# Mutating a nanobody against an Spx/MgsR family protein

The target was an Spx/MgsR family RNA polymerase-binding regulatory protein from Alphaproteobacteria.

Target sequence: MLKMFGLKKCSTCQKAMGYLDEKRKAYHFSDVKEDELSKDQVAKWSKALGGWEKMINRAGYTWRGLPKAETENLTEAKAVTLALKNPSLIRRPLIEHKDGSVTVGFSEKVRGFIG

Starting nanobody, numbered sequentially like the target: EVQLVESGGGVVQPGGSLRLSCVASRITFRMDGLAWYRQTPGNQRDWLATINKYGAAVYADSVKGRFTVSRDNAKNTVYLQMNSLRPEDTALYYCRDNWWGYWGQGTLVTVSS

This is the structural model for those sequences.
């Protein structure tokens, strides 16, 4: 079962859902602001992606609006805590694939990986 | 375990409107999304629109602006409002759940003068 995480009104998430429906792929979608995330889940995503820098969007309004004290000198543990407090920081869509691998975004590479 | 039944199809003139319904049984409908497809003879089923369990909708470019999907969770029903219908909208219309992949049996829409 493919599991997708993001925001219900995110345009990239909506494009991903349309692609999956067009391809008739089974999937589950979770809105990270409406459905609670666990610390263990976010930590596993970060590890699977190769570190918090791959998981956290530092280019958006949520990141730019945070105090410097909260965003400087991040460790994996601190980054996971920050993402739990600010789920919009997680790059969207985050996809747990059937094989247990994790991707973020919906690039052509991600689409090719899905099939 | 999910049973989907489409209804509301019929014959309508070009420029007209129809509202299709998809009634779902089983609790799983309320936990996930439903999508509308249509099929002409000899072709694959084309995706038209999806509404997720949070009420947010996404549309194929071919129907954006003319079709609107909505849901009534109390009735376990998803609707497809079709406006400005054209002869090329003539098709068998299906709903499908995105979790289990079950299909309804379809409802026929004919757009003809």
């Amino acid at each position: 079962m493919l599991k997708m995480f993001g925001l219900k009104k995110c345009s990239t998430c909506q494009k991903a859902m349309g692609y999956l429906d067009e391809k008739r792929k089974a999937y589950h979608f979770s809105d990270v602001k409406e459905d609670e995330l666990s610390k263990d889940q976010v930590a596993k995503w970060s590890k699977a992606l190769g570190g918090w820098e791959k998981m956290i969007n530092r280019a958006g309004y949520t990141w730019r609006g945070l105090p410097k004290a909260e965003t400087e000198n991040l460790t994996e543990a601190k980054a996971v805590t920050l993402a739990l407090k600010n789920p919009s920081l997680i790059r969207r869509p985050l996809i747990e694939h059937k094989d247990g691998s994790v991707t973020v975004g919906f690039s052509e590479k991600v689409r090719g990986f899905i099939g | 375990e999910v049973q989907l039944v489409e209804s509301g199809g019929g014959v309508v003139q070009p420029g007209g409107s129809l509202r299709l319904s998809c009634v779902a049984s089983r609790i799983t409908f309320r936990m996930d999304g439903l999508a509308w497809y249509r099929q002409t003879p000899g072709n694959q089923r084309d995706w038209l629109a999806t509404i997720n369990k949070y009420g947010a909708a996404v549309y194929a470019d071919s129907v954006k602006g003319r079709f609107t999907v909505s849901r009534d969770n109390a009735k376990n029903t998803v609707y497809l409002q079709m406006n400005s219908l054209r002869p090329e909208d003539t098709a068998l219309y299906y709903c499908r759940d995105n979790w289990w992949g079950y299909w309804g049996q379809g409802t026929l829409v004919t757009v003809s003068s």

Nothing was measured at the bench; every structure and outcome described here was computed.

1. Two binder mutations were made together, Y to W at position 54 in CDR2 and R to D at position 96 in CDR3. The variant scored far below the starting design. Y54 had rested against the target's K8, F29, S30, D31, E34 and D35, while R96 had hydrogen-bonded to the backbone of target R24. No reliable complex was predicted afterward, and either mutation could have been responsible.

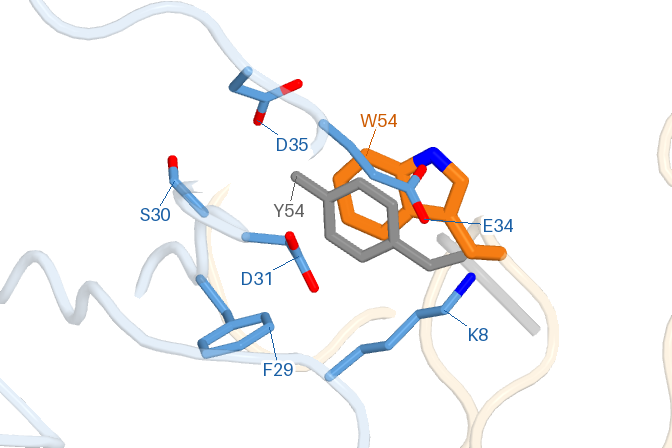
Y to W at position 54, with the old side chain in gray, the new one in orange, and target K8, F29, S30, D31, E34 and D35 in blue. Only one of the repeated predictions is pictured each time, with dashes for its possible hydrogen bonds; the text goes by what most predictions agree on, which may be fewer bonds.

2. The mutation was W to G at position 99 in CDR3, and predicted affinity decreased sharply. The tryptophan had lain against target M1 and H28; with glycine, the binder had no dependable placement. Removing the side chain probably cost that packing, and glycine may also have loosened the loop.

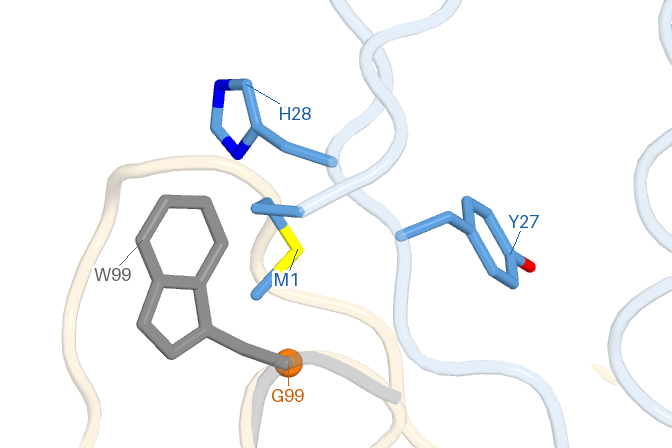
W to G at position 99, beside target M1, Y27 and H28.

3. This step paired Y to E at position 54 with R to L at position 96. It underperformed badly in silico, leaving the binding geometry uncertain. Glutamate would bring negative charge near target D31, E34 and D35, and a leucine side chain cannot hydrogen-bond to the backbone of target R24. Both were plausible costs, but the step did not separate them.

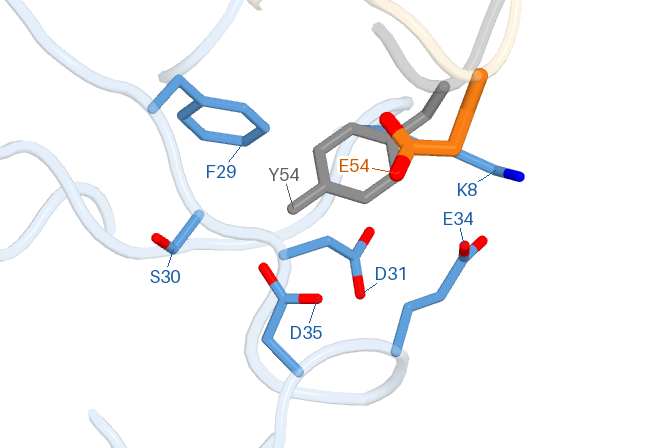
Y to E at position 54, among target K8, F29, S30, D31, E34 and D35.

4. In CDR2, K to D at position 53 accompanied Y to D at position 54. The pair scored far below the start, and no convincing complex emerged. K53 had only grazed target H28, F29 and D35, whereas Y54 had hydrogen-bonded to target D35 and the backbone of D31. Losing the ring and placing aspartates beside an acidic loop could both have hurt.

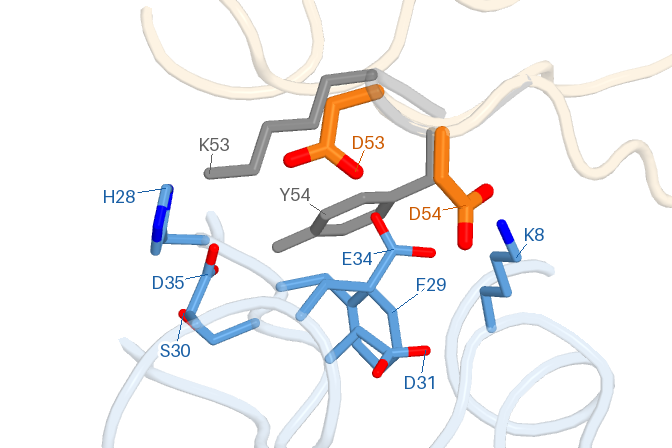
K to D at position 53 and Y to D at position 54, with target K8, H28, F29, S30, D31, E34 and D35.

5. With A to L at position 56 in CDR2, predicted affinity increased, and this variant became the working design. Alanine had reached only target K8; leucine kept that contact and extended to target Q14. Elsewhere, framework Y37 gained packing against target R24. Lysine and glutamine have hydrocarbon stems beneath their polar tips, and the longer nonpolar side chain probably covered more of that surface.

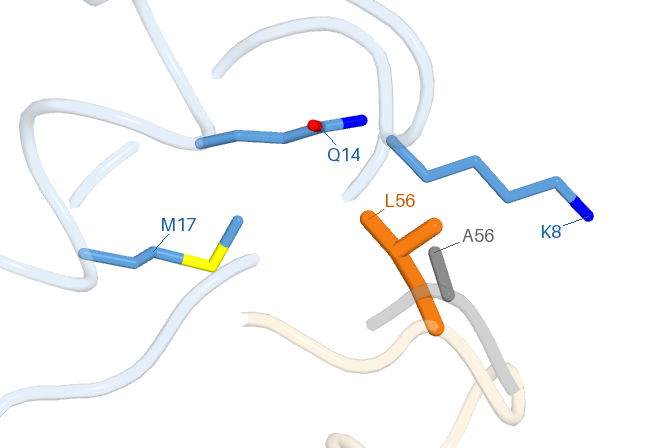
A to L at position 56, near target K8, Q14 and M17.

6. The mutation N to Q at position 98 in CDR3 left predicted affinity about level and was not kept. Glutamine, a slightly longer amide, reproduced asparagine's contacts with target Y27: backbone pairing, a further hydrogen bond and packing. Binder Y54 gained some packing on target D35, while binder D32 lost its packing on target H28. The similar chemistry was consistent with the similar result.

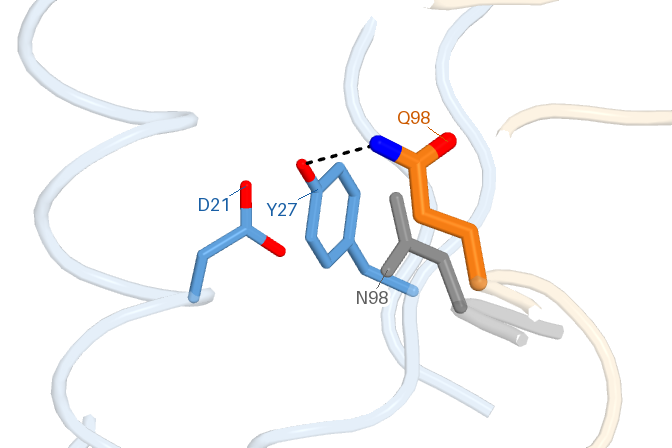
N to Q at position 98, with target D21 and Y27.

7. Neighboring CDR3 residues were mutated, N to W at position 98 and W to M at position 99. The variant scored far below the working design and could not be placed with confidence. The original residues had engaged target Y27, and target M1 and H28, respectively. A bulky indole at 98 may have disturbed the backbone pairing with Y27, although its effect was not isolated.

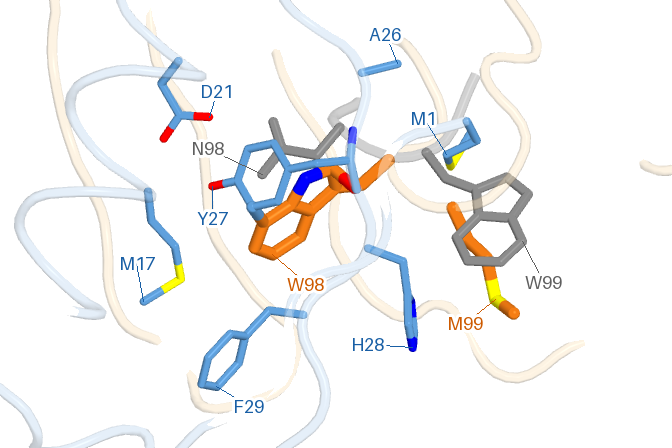
N to W at position 98 and W to M at position 99, with target M1, M17, D21, A26, Y27, H28 and F29.

8. Tested alone, R to N at position 96 caused a large decrease in predicted affinity. Arginine had packed against target R24 and hydrogen-bonded to its backbone; asparagine gave no trustworthy complex. Asparagine can also donate hydrogen bonds, so the result suggested that arginine's reach, or its charged head group, mattered here.

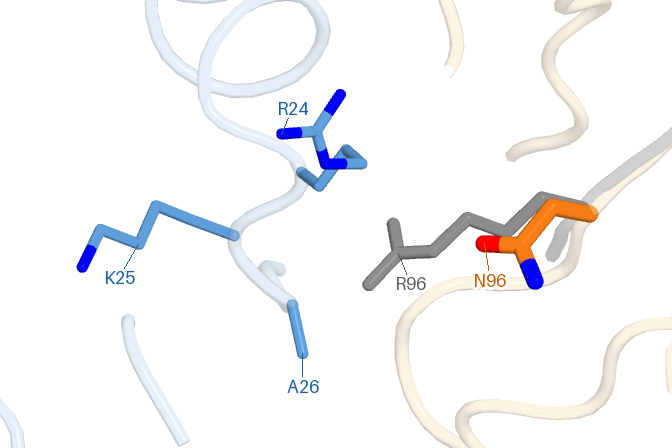
R to N at position 96, beside target R24, K25 and A26.

9. Next came L to K at position 56, which underperformed the working design in silico by a wide margin. Leucine's packing on target K8 and Q14 gave way to an unresolved binding arrangement. Lysine had the length to reach them, but its positive charge was probably unwelcome beside K8 and costly to remove from water.

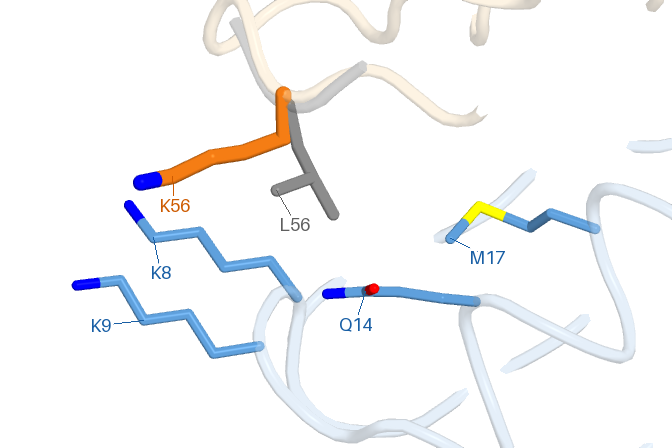
L to K at position 56, near target K8, K9, Q14 and M17.

10. This step combined L to G at position 56 with W to F at position 99. Predicted affinity decreased steeply, and the modelled complex was unreliable. Glycine removed the side chain that had met target K8 and Q14, while phenylalanine offered target M1 and H28 a smaller ring. Reduced packing at either site could have explained the loss.

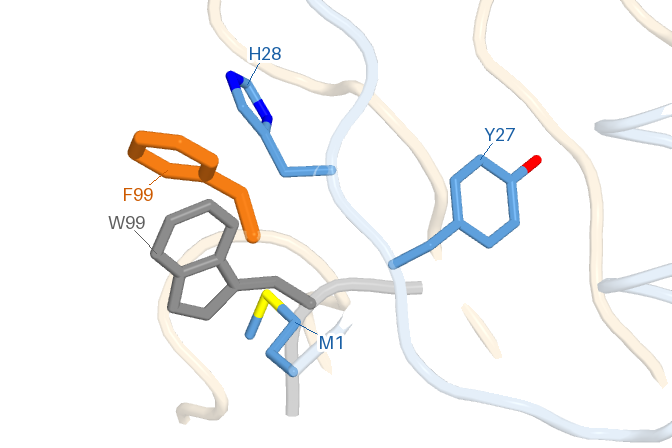
W to F at position 99, with target M1, Y27 and H28.

11. The variant with V to I at position 58 in CDR2 scored far above the working design and replaced it. Valine had touched target Q14; isoleucine touched both Q14 and M17, and binder Y54 gained some packing on target D35. Isoleucine retains valine's branched shape and adds one carbon, which apparently reached the nonpolar methionine without crowding the interface.

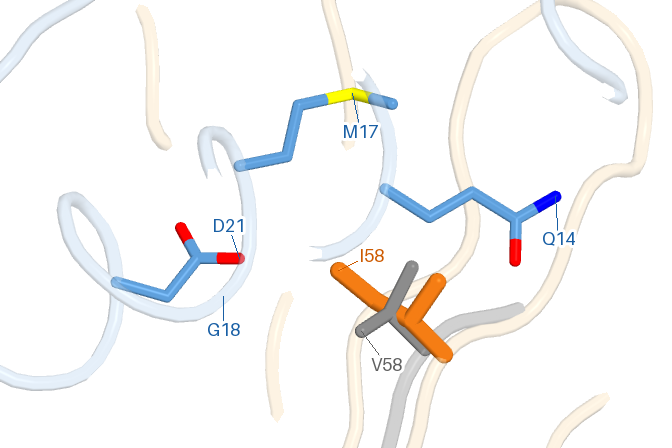
V to I at position 58, facing target Q14, M17, G18 and D21.

12. In CDR3, R to K at position 96 was made with N to E at position 98. The pair strongly underperformed in silico, with no firm prediction of contacts to replace those with target R24 and Y27. Lysine preserves arginine's charge but lacks its flat array of hydrogen-bond donors, and glutamate would sit near acidic target D21. Either difference might have been enough.

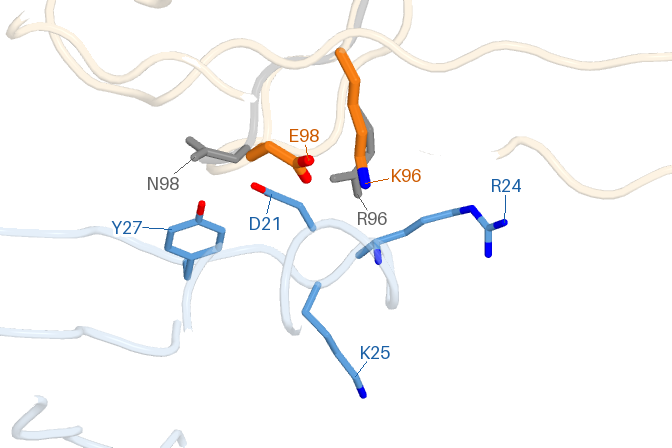
R to K at position 96 and N to E at position 98, with target D21, R24, K25 and Y27.

13. The mutations were A to T at position 57 in CDR2 and W to M at position 99. Together they outperformed the working design in silico, and both were carried forward. Neither residue at 57 held a consistent target contact. Methionine preserved the packing on target M1 and H28, suggesting that a flexible nonpolar chain could stand in for the ring, and binder L56 gained contact with target M17. The contacts did not reveal which mutation brought the gain.

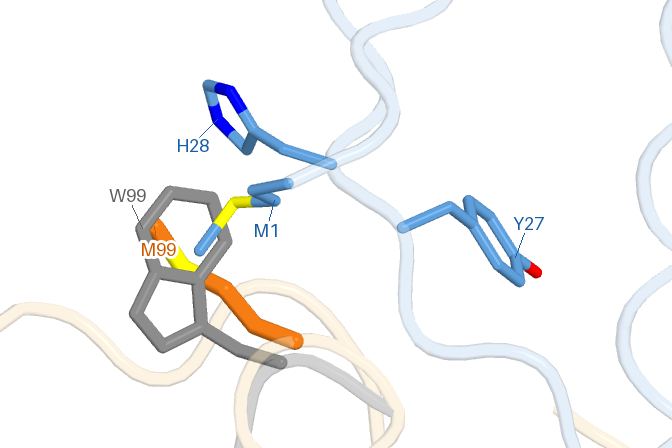
W to M at position 99, beside target M1, Y27 and H28.

14. CDR2 received T to Y at position 50 and K to R at position 53, and predicted affinity decreased greatly. T50 had hydrogen-bonded to and packed against target D21, and K53 by then formed a salt bridge with target D35. The variant had no well-defined position on the target. Since arginine kept the positive charge, crowding by tyrosine seemed the likelier cause, though neither was tested alone.

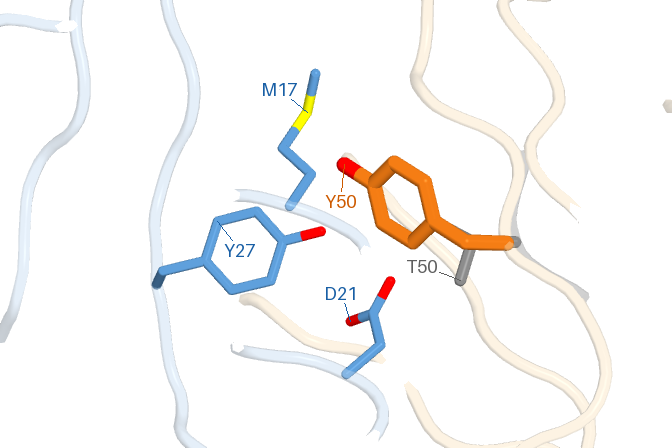
T to Y at position 50, near target M17, D21 and Y27.

15. Combining L to Y at position 56 with M to K at position 99 gave a variant that scored far below the working design. Y56 lay against target K8 and K9, whereas leucine had covered Q14 and M17. K99 still met target M1 and H28 and added a backbone hydrogen bond with Y27. Packing was lost between binder D32 and target H28, and between binder Y54 and target D35. The added bond evidently did not offset the other changes, among which leaving the target helix was a plausible cost.

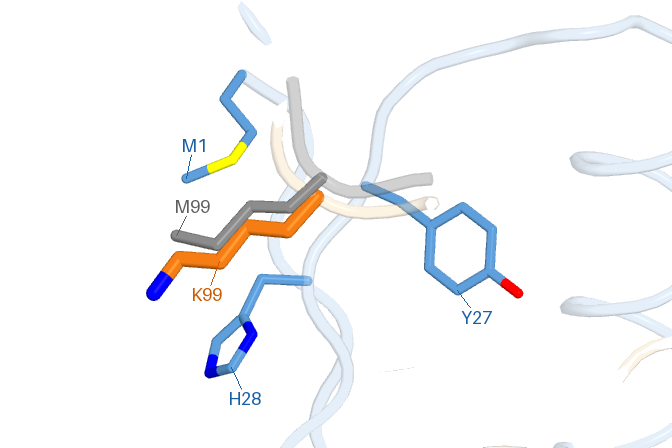
M to K at position 99, with target M1, Y27 and H28.

16. This step joined D to E at position 32 in CDR1 with N to L at position 98. Predicted affinity was essentially unchanged, and neither was retained. E32 kept the hydrogen bond and packing with target H28. L98 kept the backbone pairing with target Y27 but lost asparagine's other contacts there, hinting that those were dispensable in this setting.

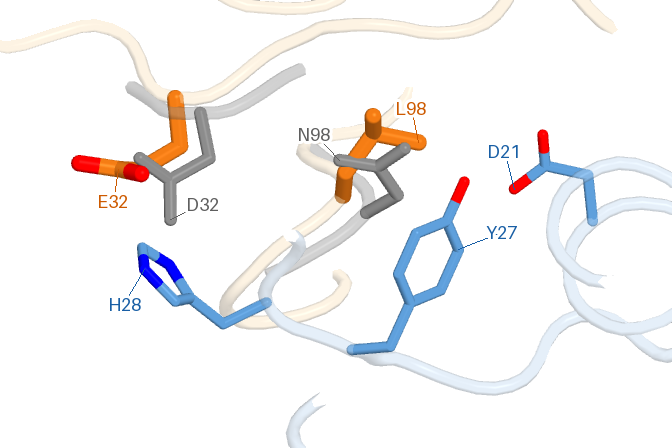
D to E at position 32 and N to L at position 98, with target D21, Y27 and H28.

17. On its own, Y to H at position 54 underperformed severely in silico and yielded no credible complex. Histidine is aromatic and can form hydrogen bonds, but it is shorter and lacks the hydroxyl. It probably could not reproduce tyrosine's broad packing around target K8 and F29 while also bonding to target D35 and the backbone of D31.

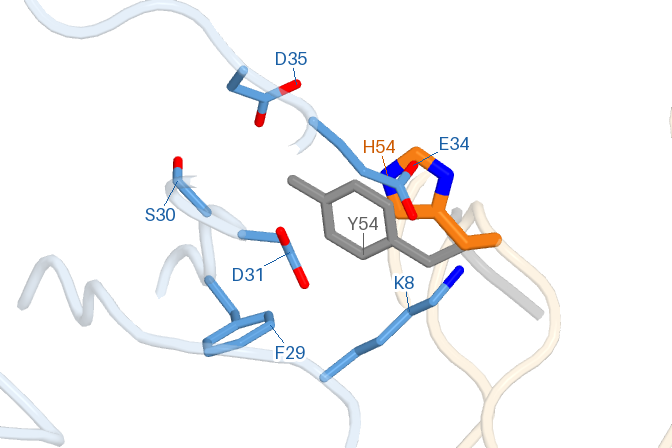
Y to H at position 54, among target K8, F29, S30, D31, E34 and D35.

18. With G to S at position 33 in CDR1 and N to Q at position 98, predicted affinity increased, and both entered the working design. Glycine had made no lasting contact, and serine only brushed target Y27. Q98 kept the backbone pairing with Y27 and traded the other contacts there for a hydrogen bond to target D21; binder D32 lost packing on target H28. Because glutamine alone had been neutral in step 6, the gain may have depended on serine or on the mutations adopted in between.

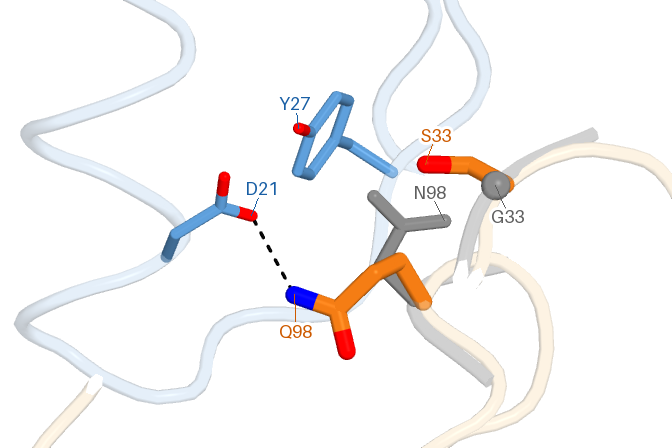
G to S at position 33 and N to Q at position 98, with target D21 and Y27.

19. The mutations Y to W at position 54 and L to D at position 56 produced a variant that scored far below the working design, with no secure placement. Tryptophan lacks the hydroxyl that tyrosine offered the target's D31 to D35 loop, and aspartate put a short, charged group where leucine had covered target Q14 and M17. Either substitution could have caused the decline.

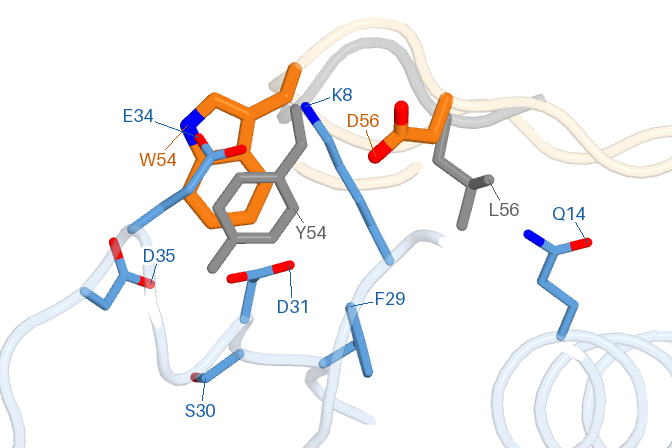
Y to W at position 54 and L to D at position 56, with target K8, Q14, F29, S30, D31, E34 and D35.

The best design overall came from step 18 and scored far above the start. It carried G to S at position 33, A to L at 56, A to T at 57, V to I at 58, N to Q at 98 and W to M at 99.

Final sequence: EVQLVESGGGVVQPGGSLRLSCVASRITFRMDSLAWYRQTPGNQRDWLATINKYGLTIYADSVKGRFTVSRDNAKNTVYLQMNSLRPEDTALYYCRDQMWGYWGQGTLVTVSS

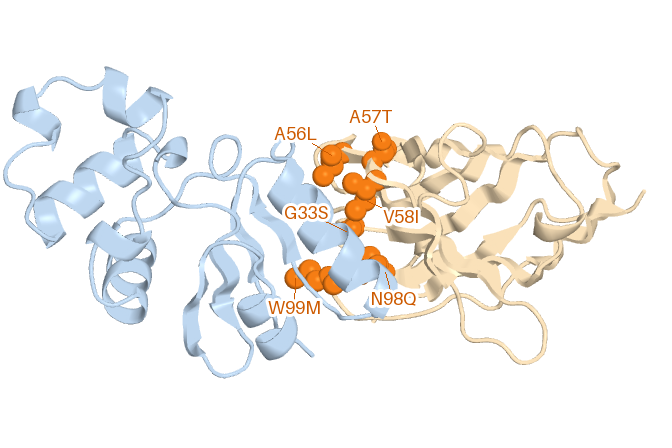
The final complex, with the target in pale blue, the binder in pale orange and the side chains that differ from the start as orange spheres.

The predictions favored a binder that kept two anchors: tyrosine at 54, packed and hydrogen-bonded against the target's F29 to D35 stretch, and arginine at 96, reaching the backbone of target R24. Every variant that replaced either fared much worse. Around them, binder D32 bonded to target H28, T50 to target D21 and K53 to target D35. The unmutated framework also took part, with Y37, Q44, R45 and W103 meeting target R24, and W47 lying on target G18, D21 and E22.

The clearest predicted gains came from modestly larger aliphatic side chains, leucine at 56 and isoleucine at 58, which ended up against the target helix at Q14 and M17. At 99, the predictions favored a substantial nonpolar side chain, methionine or tryptophan, against target M1 and H28. Position 98 accepted asparagine, glutamine or leucine, each preserving the backbone pairing with target Y27, and glutamine could also reach target D21.

The predictions argued against charge at 56 and glycine at 99. Less certainly, since these came only in paired mutations, they disfavored acidic residues facing target D21 or D35, glycine at 56, and bulky rings at 50, 56 or 98.